Side-chain swaps in a nanobody against a Klebsiella NinX family protein

The target was a NinX family phage protein from Klebsiella: MVKVKTADLTGRALDWAAFCAAWPGATPTIEVYPTSKVNTGLGEIDVPGGVALSYEGSYRWKDYWRPTKNWEQAGRLIDRFDIDINPTYPGYFACAKMGMRASGDTRLIAVCRALVLAKLGDEVDIPDELID

The starting binder was a 122-residue nanobody, numbered here sequentially along its chain: EVQLQASGGGLVQAGGSLRLSCAASGSLSGPVIMAWYRQSPGKERELVAKSFDDKTYYADSVKGRFTISNDAAKNTVDLQMNSLKPEDTAVYYCNALILEPVRGTVSHTDVWGQGTQVTVSS

Backbone model:
Amino acid sequence: MVKVKTADLTGRALDWAAFCAAWPGATPTIEVYPTSKVNTGLGEIDVPGGVALSYEGSYRWKDYWRPTKNWEQAGRLIDRFDIDINPTYPGYFACAKMGMRASGDTRLIAVCRALVLAKLGDEVDIPDELID
Amino acid sequence: EVQLQASGGGLVQAGGSLRLSCAASGSLSGPVIMAWYRQSPGKERELVAKSFDDKTYYADSVKGRFTISNDAAKNTVDLQMNSLKPEDTAVYYCNALILEPVRGTVSHTDVWGQGTQVTVSS
Repeated sequence: MVKVKTADLTGRALDWAAFCAAWPGATPTIEVYPTSKVNTGLGEIDVPGGVALSYEGSYRWKDYWRPTKNWEQAGRLIDRFDIDINPTYPGYFACAKMGMRASGDTRLIAVCRALVLAKLGDEVDIPDELID
Repeated sequence: EVQLQASGGGLVQAGGSLRLSCAASGSLSGPVIMAWYRQSPGKERELVAKSFDDKTYYADSVKGRFTISNDAAKNTVDLQMNSLKPEDTAVYYCNALILEPVRGTVSHTDVWGQGTQVTVSS
């Protein structure tokens, strides 16, 4: 676990923190995959290693969690937590709790940071697998 | 099921610009490599650009002229093509390599869109 300021959260770490904020006591599955080669119809492709976040979805199959890049997922957070979004220059502000603004380069980053700030505070412990 | 639809092709004068769009059905929240390929008559399909997470890669022949980007609001992966040359004439295809982490390895599904014709006249 590494302590990270909420304002500095990005990528899968921000996605992870947003899940924990939205569902207290639950965490998504952290799926680490290695750099590998896959065979396609056009030959062998190098696939960089990485991390994906997954959870059991509505129909009991695996879904992936990425609200920082997925408007449908972020939209459900906006509705559920009444998150306000306002443009600034550059980027965006969002607010999930009065008096607690968060910023981001995109609306989705700002939304996720605002939710994390409101529910988990201005610092979050992040699993080592999600730290670049 | 993910399906891809490429659009934005057409006829353009050398030095001109086009923007191709690749619309995906549904959301791609899991790990996926998005790519644009092209195929000229009598040649094999070649990689033009690819995107995975925050990293992009370009064929040497298009570096500095083409830009791959995501438009999250439209759910598209776009290819901005500037300073077009007659040798850029081809059918352009978008591709998604959908990755599924499995027991410390990765399985994959390879999805192709229909091609869109780009013709660059001299």

All structures and effects on binding were computed, so they are plausible estimates rather than measurements.

The site offered three kinds of surface. The target's strand residues Tyr33 and Tyr64 formed an aromatic platform for the binder's CDR1 and CDR3 loops. The target's Arg12, Lys62, Arg66 and Lys69 paired with acidic side chains in CDR2 and CDR3, and its loop residue Leu42 lay against the nanobody framework. Each mutant was made from, and compared with, the best design so far, called the parent.

The CDR2 swap p.Asp53Pro was predicted to weaken binding greatly. The aspartate had formed salt bridges with target Arg12 and Arg66, and the mutant could not be placed reliably. Proline removed the charge and restricted the backbone, either of which could have mattered.

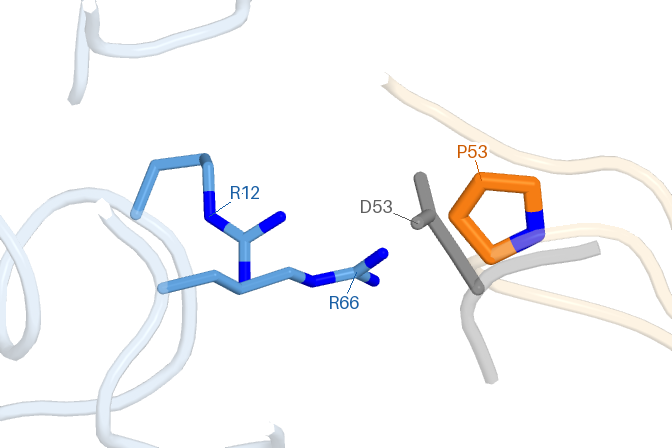
The p.Asp53Pro swap, with the old side chain gray, the new one orange, and target Arg12 and Arg66 blue. Each close-up shows one of several predicted models, with close polar atoms joined by dashes; the text goes by what most predictions agree on, which may be fewer bonds.

Carrying p.Leu97Pro/p.Asp110Leu, the binder was severely impaired in predicted binding. Leu97 had only grazed target Val38, Thr40, Ile45 and Val47, as Asp110 had target Thr40 and Gly41, yet no convincing complex emerged. Such light contacts explained little; a distorted CDR3 base was one possibility.

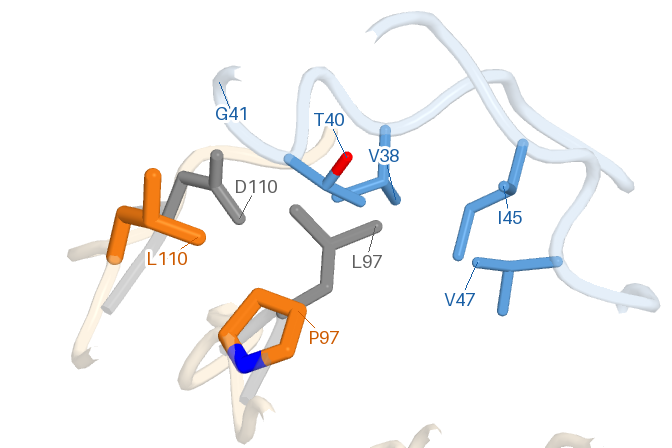
The p.Leu97Pro/p.Asp110Leu swaps with target Val38, Thr40, Gly41, Ile45 and Val47.

When p.Val106Asn/p.Asp110Lys was modeled, the complex was strongly destabilized and its geometry became uncertain. One swap put a polar amide where valine had rested on target Tyr33, and the other reversed a charge beside target Thr40 and Gly41. Their effects could not be separated.

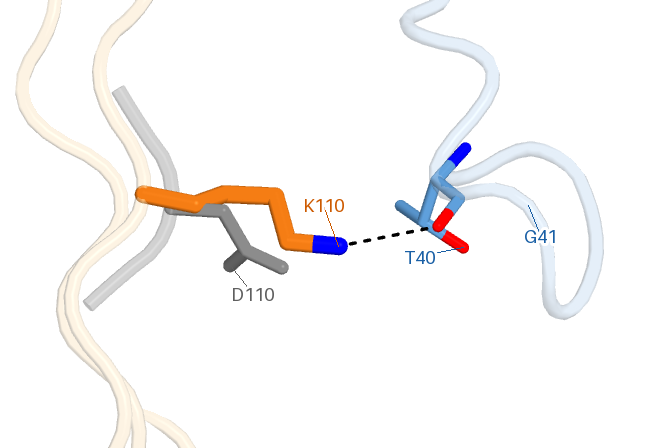
The p.Asp110Lys swap with target Thr40 and Gly41.

Between p.Asp54Lys/p.Val106Thr and the parent, the predicted advantage lay heavily with the parent. The mutant had no dependable binding mode. Lysine may have repelled target Lys69, the aspartate's salt-bridge partner, while threonine kept valine's shape but may have been too polar for target Tyr33.

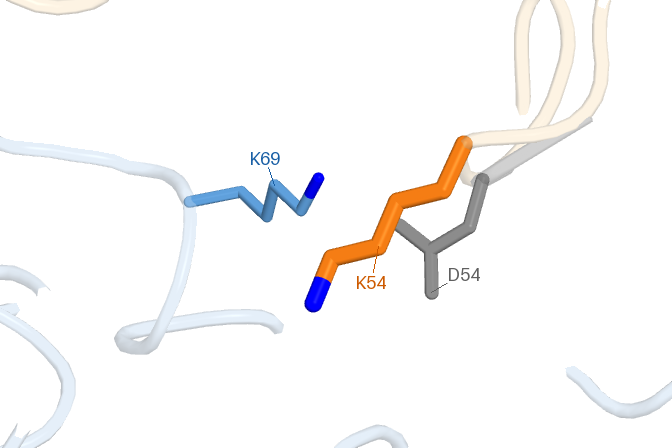
The p.Asp54Lys swap, overlaid on the parent's pose, with target Lys69.

Following p.Ser29Leu/p.Gly30Tyr, the modeled complex was far less stable. Ser29 had lain against target Tyr64 and hydrogen-bonded to Asn70, while Gly30 had brushed target Tyr64 and Arg66. New contacts could not be assigned, but added bulk and the missing hydroxyl were plausible causes.

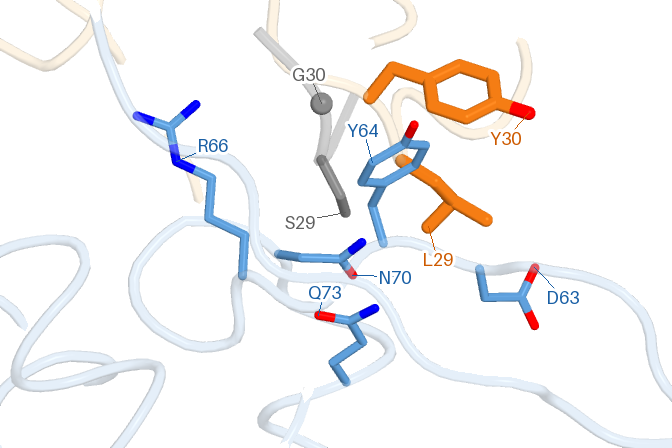
The p.Ser29Leu/p.Gly30Tyr swaps with target Tyr64, Arg66, Asn70 and Gln73.

Spanning CDR1 and CDR2, p.Ser27Pro/p.Phe52Ser strengthened predicted binding. Where serine had scarcely reached target Asn70, Pro27 sat against both Asn70 and Glu72. Ser52 gave up the phenylalanine's packing on target Tyr33 and Pro48, keeping only a light touch on the latter. New hydrogen bonds joined the binder's Ser29 backbone to target Arg66, and binder Lys50 to the target's Asp46 backbone. The loops may have settled better, though neither swap was tested alone. This mutant became the parent.

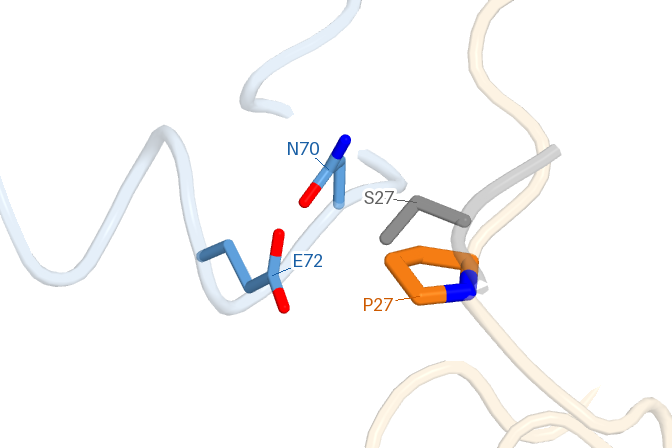
The p.Ser27Pro swap with target Asn70 and Glu72.

With p.Ser29Asp/p.Pro31Gly, the binder was expected to bind far more weakly than its new parent. Ser29 had engaged target Tyr64, Arg66 and Asn70, and Pro31 had nestled among target Tyr33, Ala52 and Tyr64. No trustworthy arrangement remained, perhaps because aspartate brought charge into a snug site while glycine removed packing and loosened the loop.

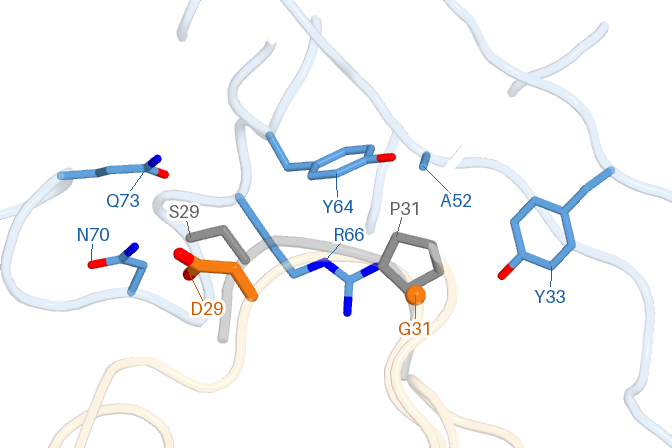
The p.Ser29Asp/p.Pro31Gly swaps, overlaid on the parent's pose, with target Tyr33, Ala52, Tyr64 and Asn70.

Modeling p.Pro31Met alone gave a greatly destabilized complex with no clear orientation. Methionine was also nonpolar, so the patch formed by target Tyr33, Ala52 and Tyr64 seemed to favor proline's compact ring or the backbone shape it imposed.

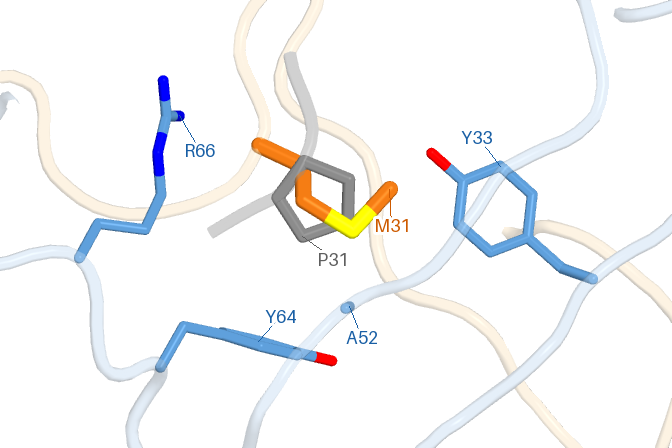
The p.Pro31Met swap with target Tyr33, Ala52, Tyr64 and Arg66.

The comparison of p.Pro27Asn with the parent was roughly a tie in predicted binding. Asparagine only skimmed target Asn70, whereas proline had packed against Asn70 and Glu72, suggesting that this packing contributed little. Pro27 was retained.

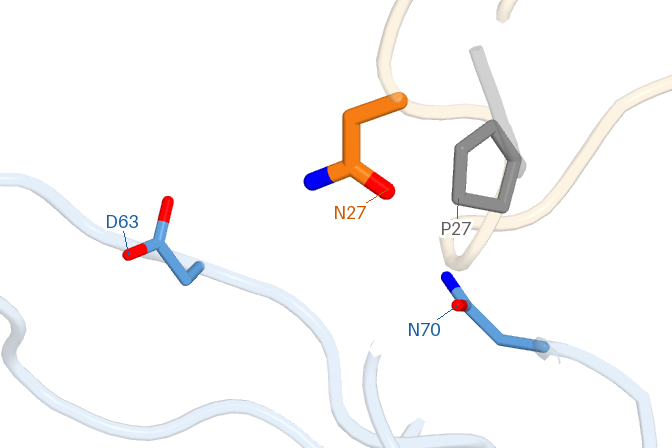
The p.Pro27Asn swap, with the parent overlaid on the new pose, beside target Asp63 and Asn70.

After p.Val102Trp, the computed complex was more stable. Valine had made no lasting contact, but tryptophan reached target Ser54, Tyr55, Glu56 and Lys62, its broad ring probably covering unused surface. Binder Ser29 and Pro101 gained hydrogen bonds with target Tyr64, and binder Arg103 with target Glu31, all involving backbone atoms. Some CDR1 contacts with target Asn70 and Tyr64 were lost. The swap was carried forward.

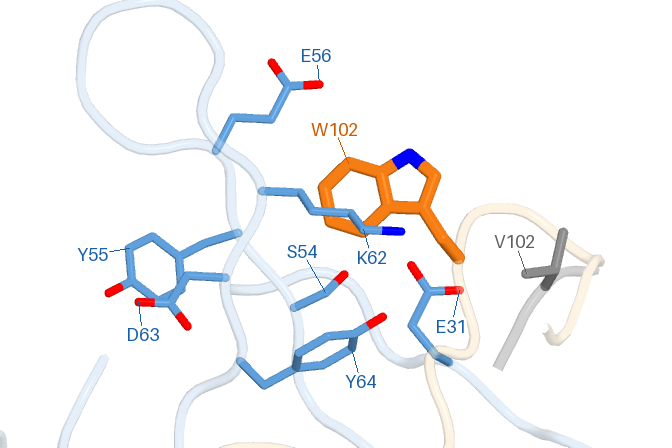
The p.Val102Trp swap, with the parent overlaid on the new pose, beside target Ser54, Tyr55, Glu56 and Lys62.

In CDR1, p.Leu28Glu sharply weakened predicted binding and left the binder's placement unresolved. Leu28 had no consistent partner on the target, so the contacts did not explain this. The leucine may have supported the loop from within.

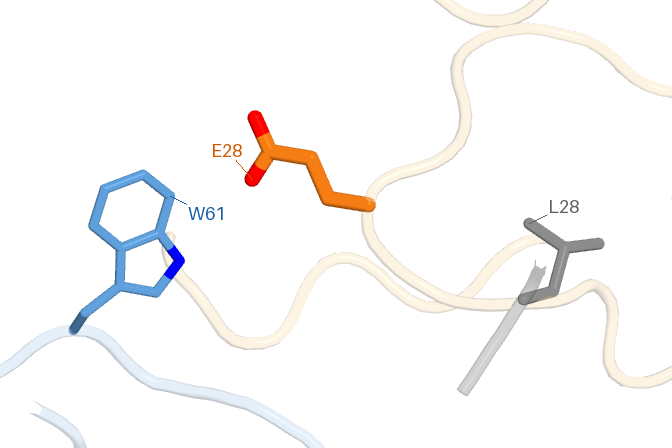
The p.Leu28Glu swap, overlaid on the parent's pose, with target Trp61.

Carrying p.Gly30Asn/p.Lys55Arg, the binder improved in predicted binding. Asn30 leaned on target Tyr64, which glycine had hardly met. Arg55, unlike the lysine, engaged the target, lying on Pro48 and hydrogen-bonding to the Gly49 backbone, as suits a flat, donor-rich guanidinium group. CDR1 also regained target Asn70 and reached Trp65, although binder Trp102 left target Glu56. Either swap could have supplied the gain, and both entered the parent.

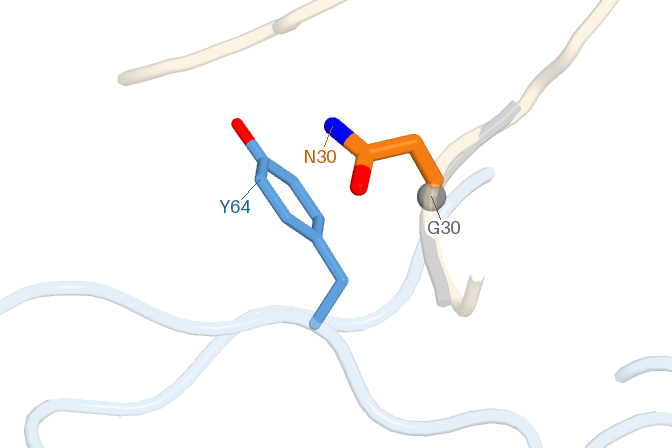
The p.Gly30Asn swap with target Tyr64.

When p.Pro27Ser/p.Pro101Phe was modeled, the complex was greatly destabilized. Ser27 replaced proline's packing with a hydrogen bond to target Glu72. Phe101 still lay on target Tyr33 and Tyr64, exchanged Glu31 for Ala52, and added a backbone hydrogen bond to Lys62. Binder Asn30 and Pro31 gained contacts, but Ser29 lost target Trp65, Asn70 and Gln73. Since position 27 had tolerated asparagine, suspicion fell on the bulky phenylalanine, which may have displaced CDR1, though it was not tested alone.

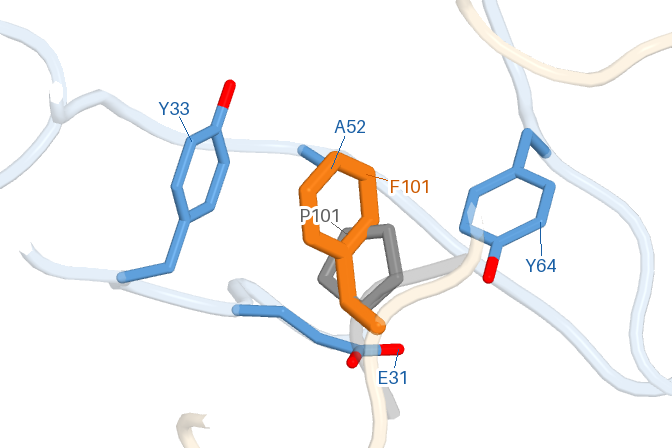
The p.Pro101Phe swap with target Glu31, Tyr33, Ala52 and Tyr64.

Against p.Asn30Tyr/p.His108Tyr, the parent held the predicted advantage. Tyr30 left target Tyr64 for Arg12, Ala52 and Arg66, hydrogen-bonding to Arg12 and the Val51 backbone. Tyr108 kept histidine's contact with target Val38 and added a hydrogen bond to Ser36. However, binder Ser29 lost its hold on target Tyr64, and binder Pro27 on target Glu72. The new contacts apparently did not repay these losses.

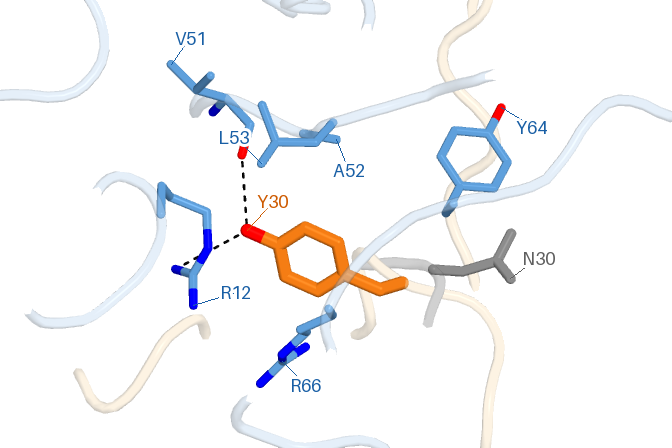
The p.Asn30Tyr swap with target Arg12, Val51, Ala52, Tyr64 and Arg66.

Following p.Asp110Glu, the modeled complex was about equally stable. The longer side chain lay against target Thr40 and hydrogen-bonded to the Gly41 backbone, both only grazed before, and binder Arg103 gained a salt bridge with target Glu31. Desolvation may have offset these additions. The parent was kept.

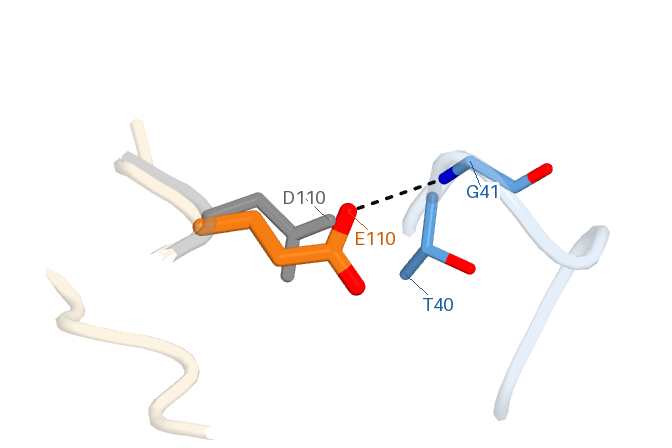
The p.Asp110Glu swap with target Thr40 and Gly41.

The CDR1 swap p.Ser29Glu weakened predicted binding drastically. Serine had fitted against target Tyr64 and Trp65, hydrogen-bonding to Asn70, Gln73 and the Tyr64 backbone. Glutamate gave no credible complex and was probably too large for this niche, consistent with the earlier mutants containing leucine or aspartate here.

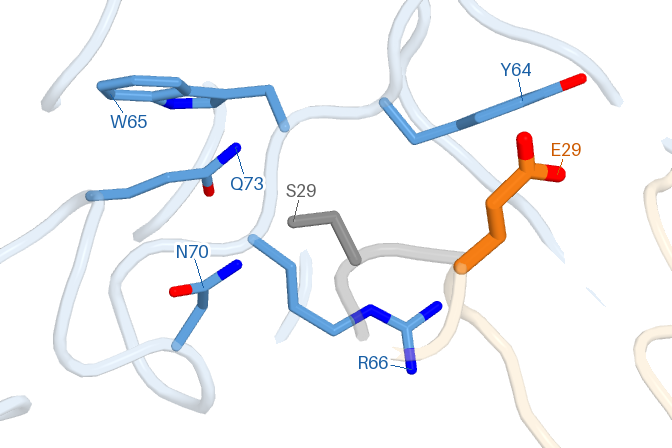
The p.Ser29Glu swap, overlaid on the parent's pose, with target Tyr64, Trp65, Asn70 and Gln73.

Bearing p.Glu100Pro, the binder was greatly impaired in predicted binding and could not be positioned with confidence. The swap removed the carboxylate that had paired with target Lys62, and a proline directly before binder Pro101 may also have bent CDR3 out of shape.

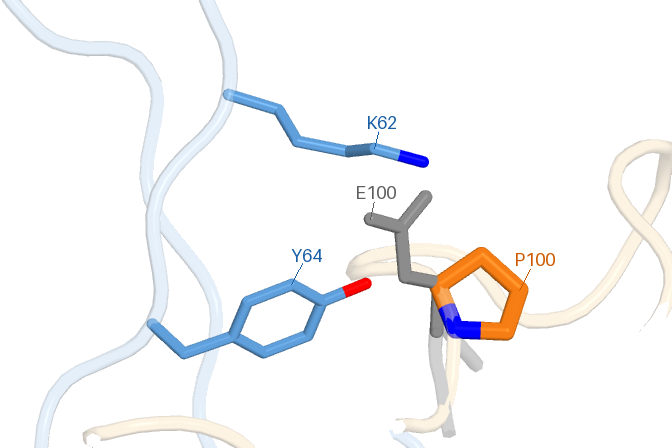
The p.Glu100Pro swap, overlaid on the parent's pose, with target Lys62 and Tyr64.

The best design overall carried p.Ser27Pro/p.Gly30Asn/p.Phe52Ser/p.Lys55Arg/p.Val102Trp. It was predicted to bind far better than the starting nanobody, with moderate confidence in the modeled interface.

Its sequence was: EVQLQASGGGLVQAGGSLRLSCAASGPLSNPVIMAWYRQSPGKERELVAKSSDDRTYYADSVKGRFTISNDAAKNTVDLQMNSLKPEDTAVYYCNALILEPWRGTVSHTDVWGQGTQVTVSS

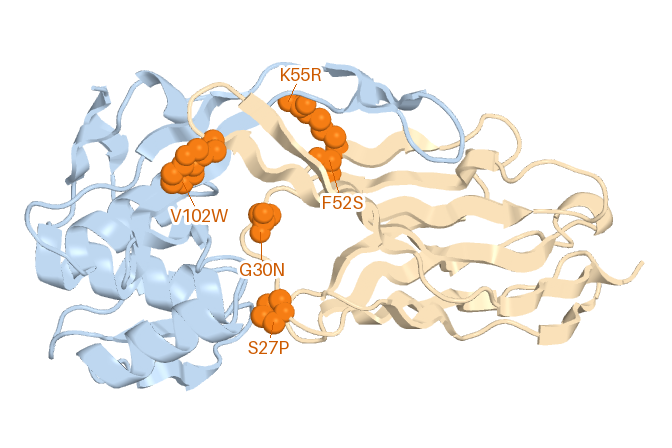
The final complex, with the target pale blue, the binder pale orange, and side chains differing from the start as orange spheres.

The predictions favored a binder with compact residues around the target's Tyr33 and Tyr64: a small hydrogen-bonding serine at 29 and prolines at 31 and 101. They favored acids at binder 53 and 100, facing target Arg12, Arg66 and Lys62, and a large aromatic at binder 102. The binder's Asn30 and Arg55 helped as a pair, as did Pro27 and Ser52, while its framework Tyr37, Arg45 and Trp112 still enclosed target Leu42 but went untested.

Disfavored in the binder were larger residues at 29 or 31, glutamate at 28, and proline in place of either acid. On the weaker evidence of paired swaps, so were proline at 97, phenylalanine at 101, tyrosine at 30, polar residues at 106, and loss of the acid at 54 or 110. Extra contacts alone were a poor guide, particularly when they came at the expense of those around binder Ser29.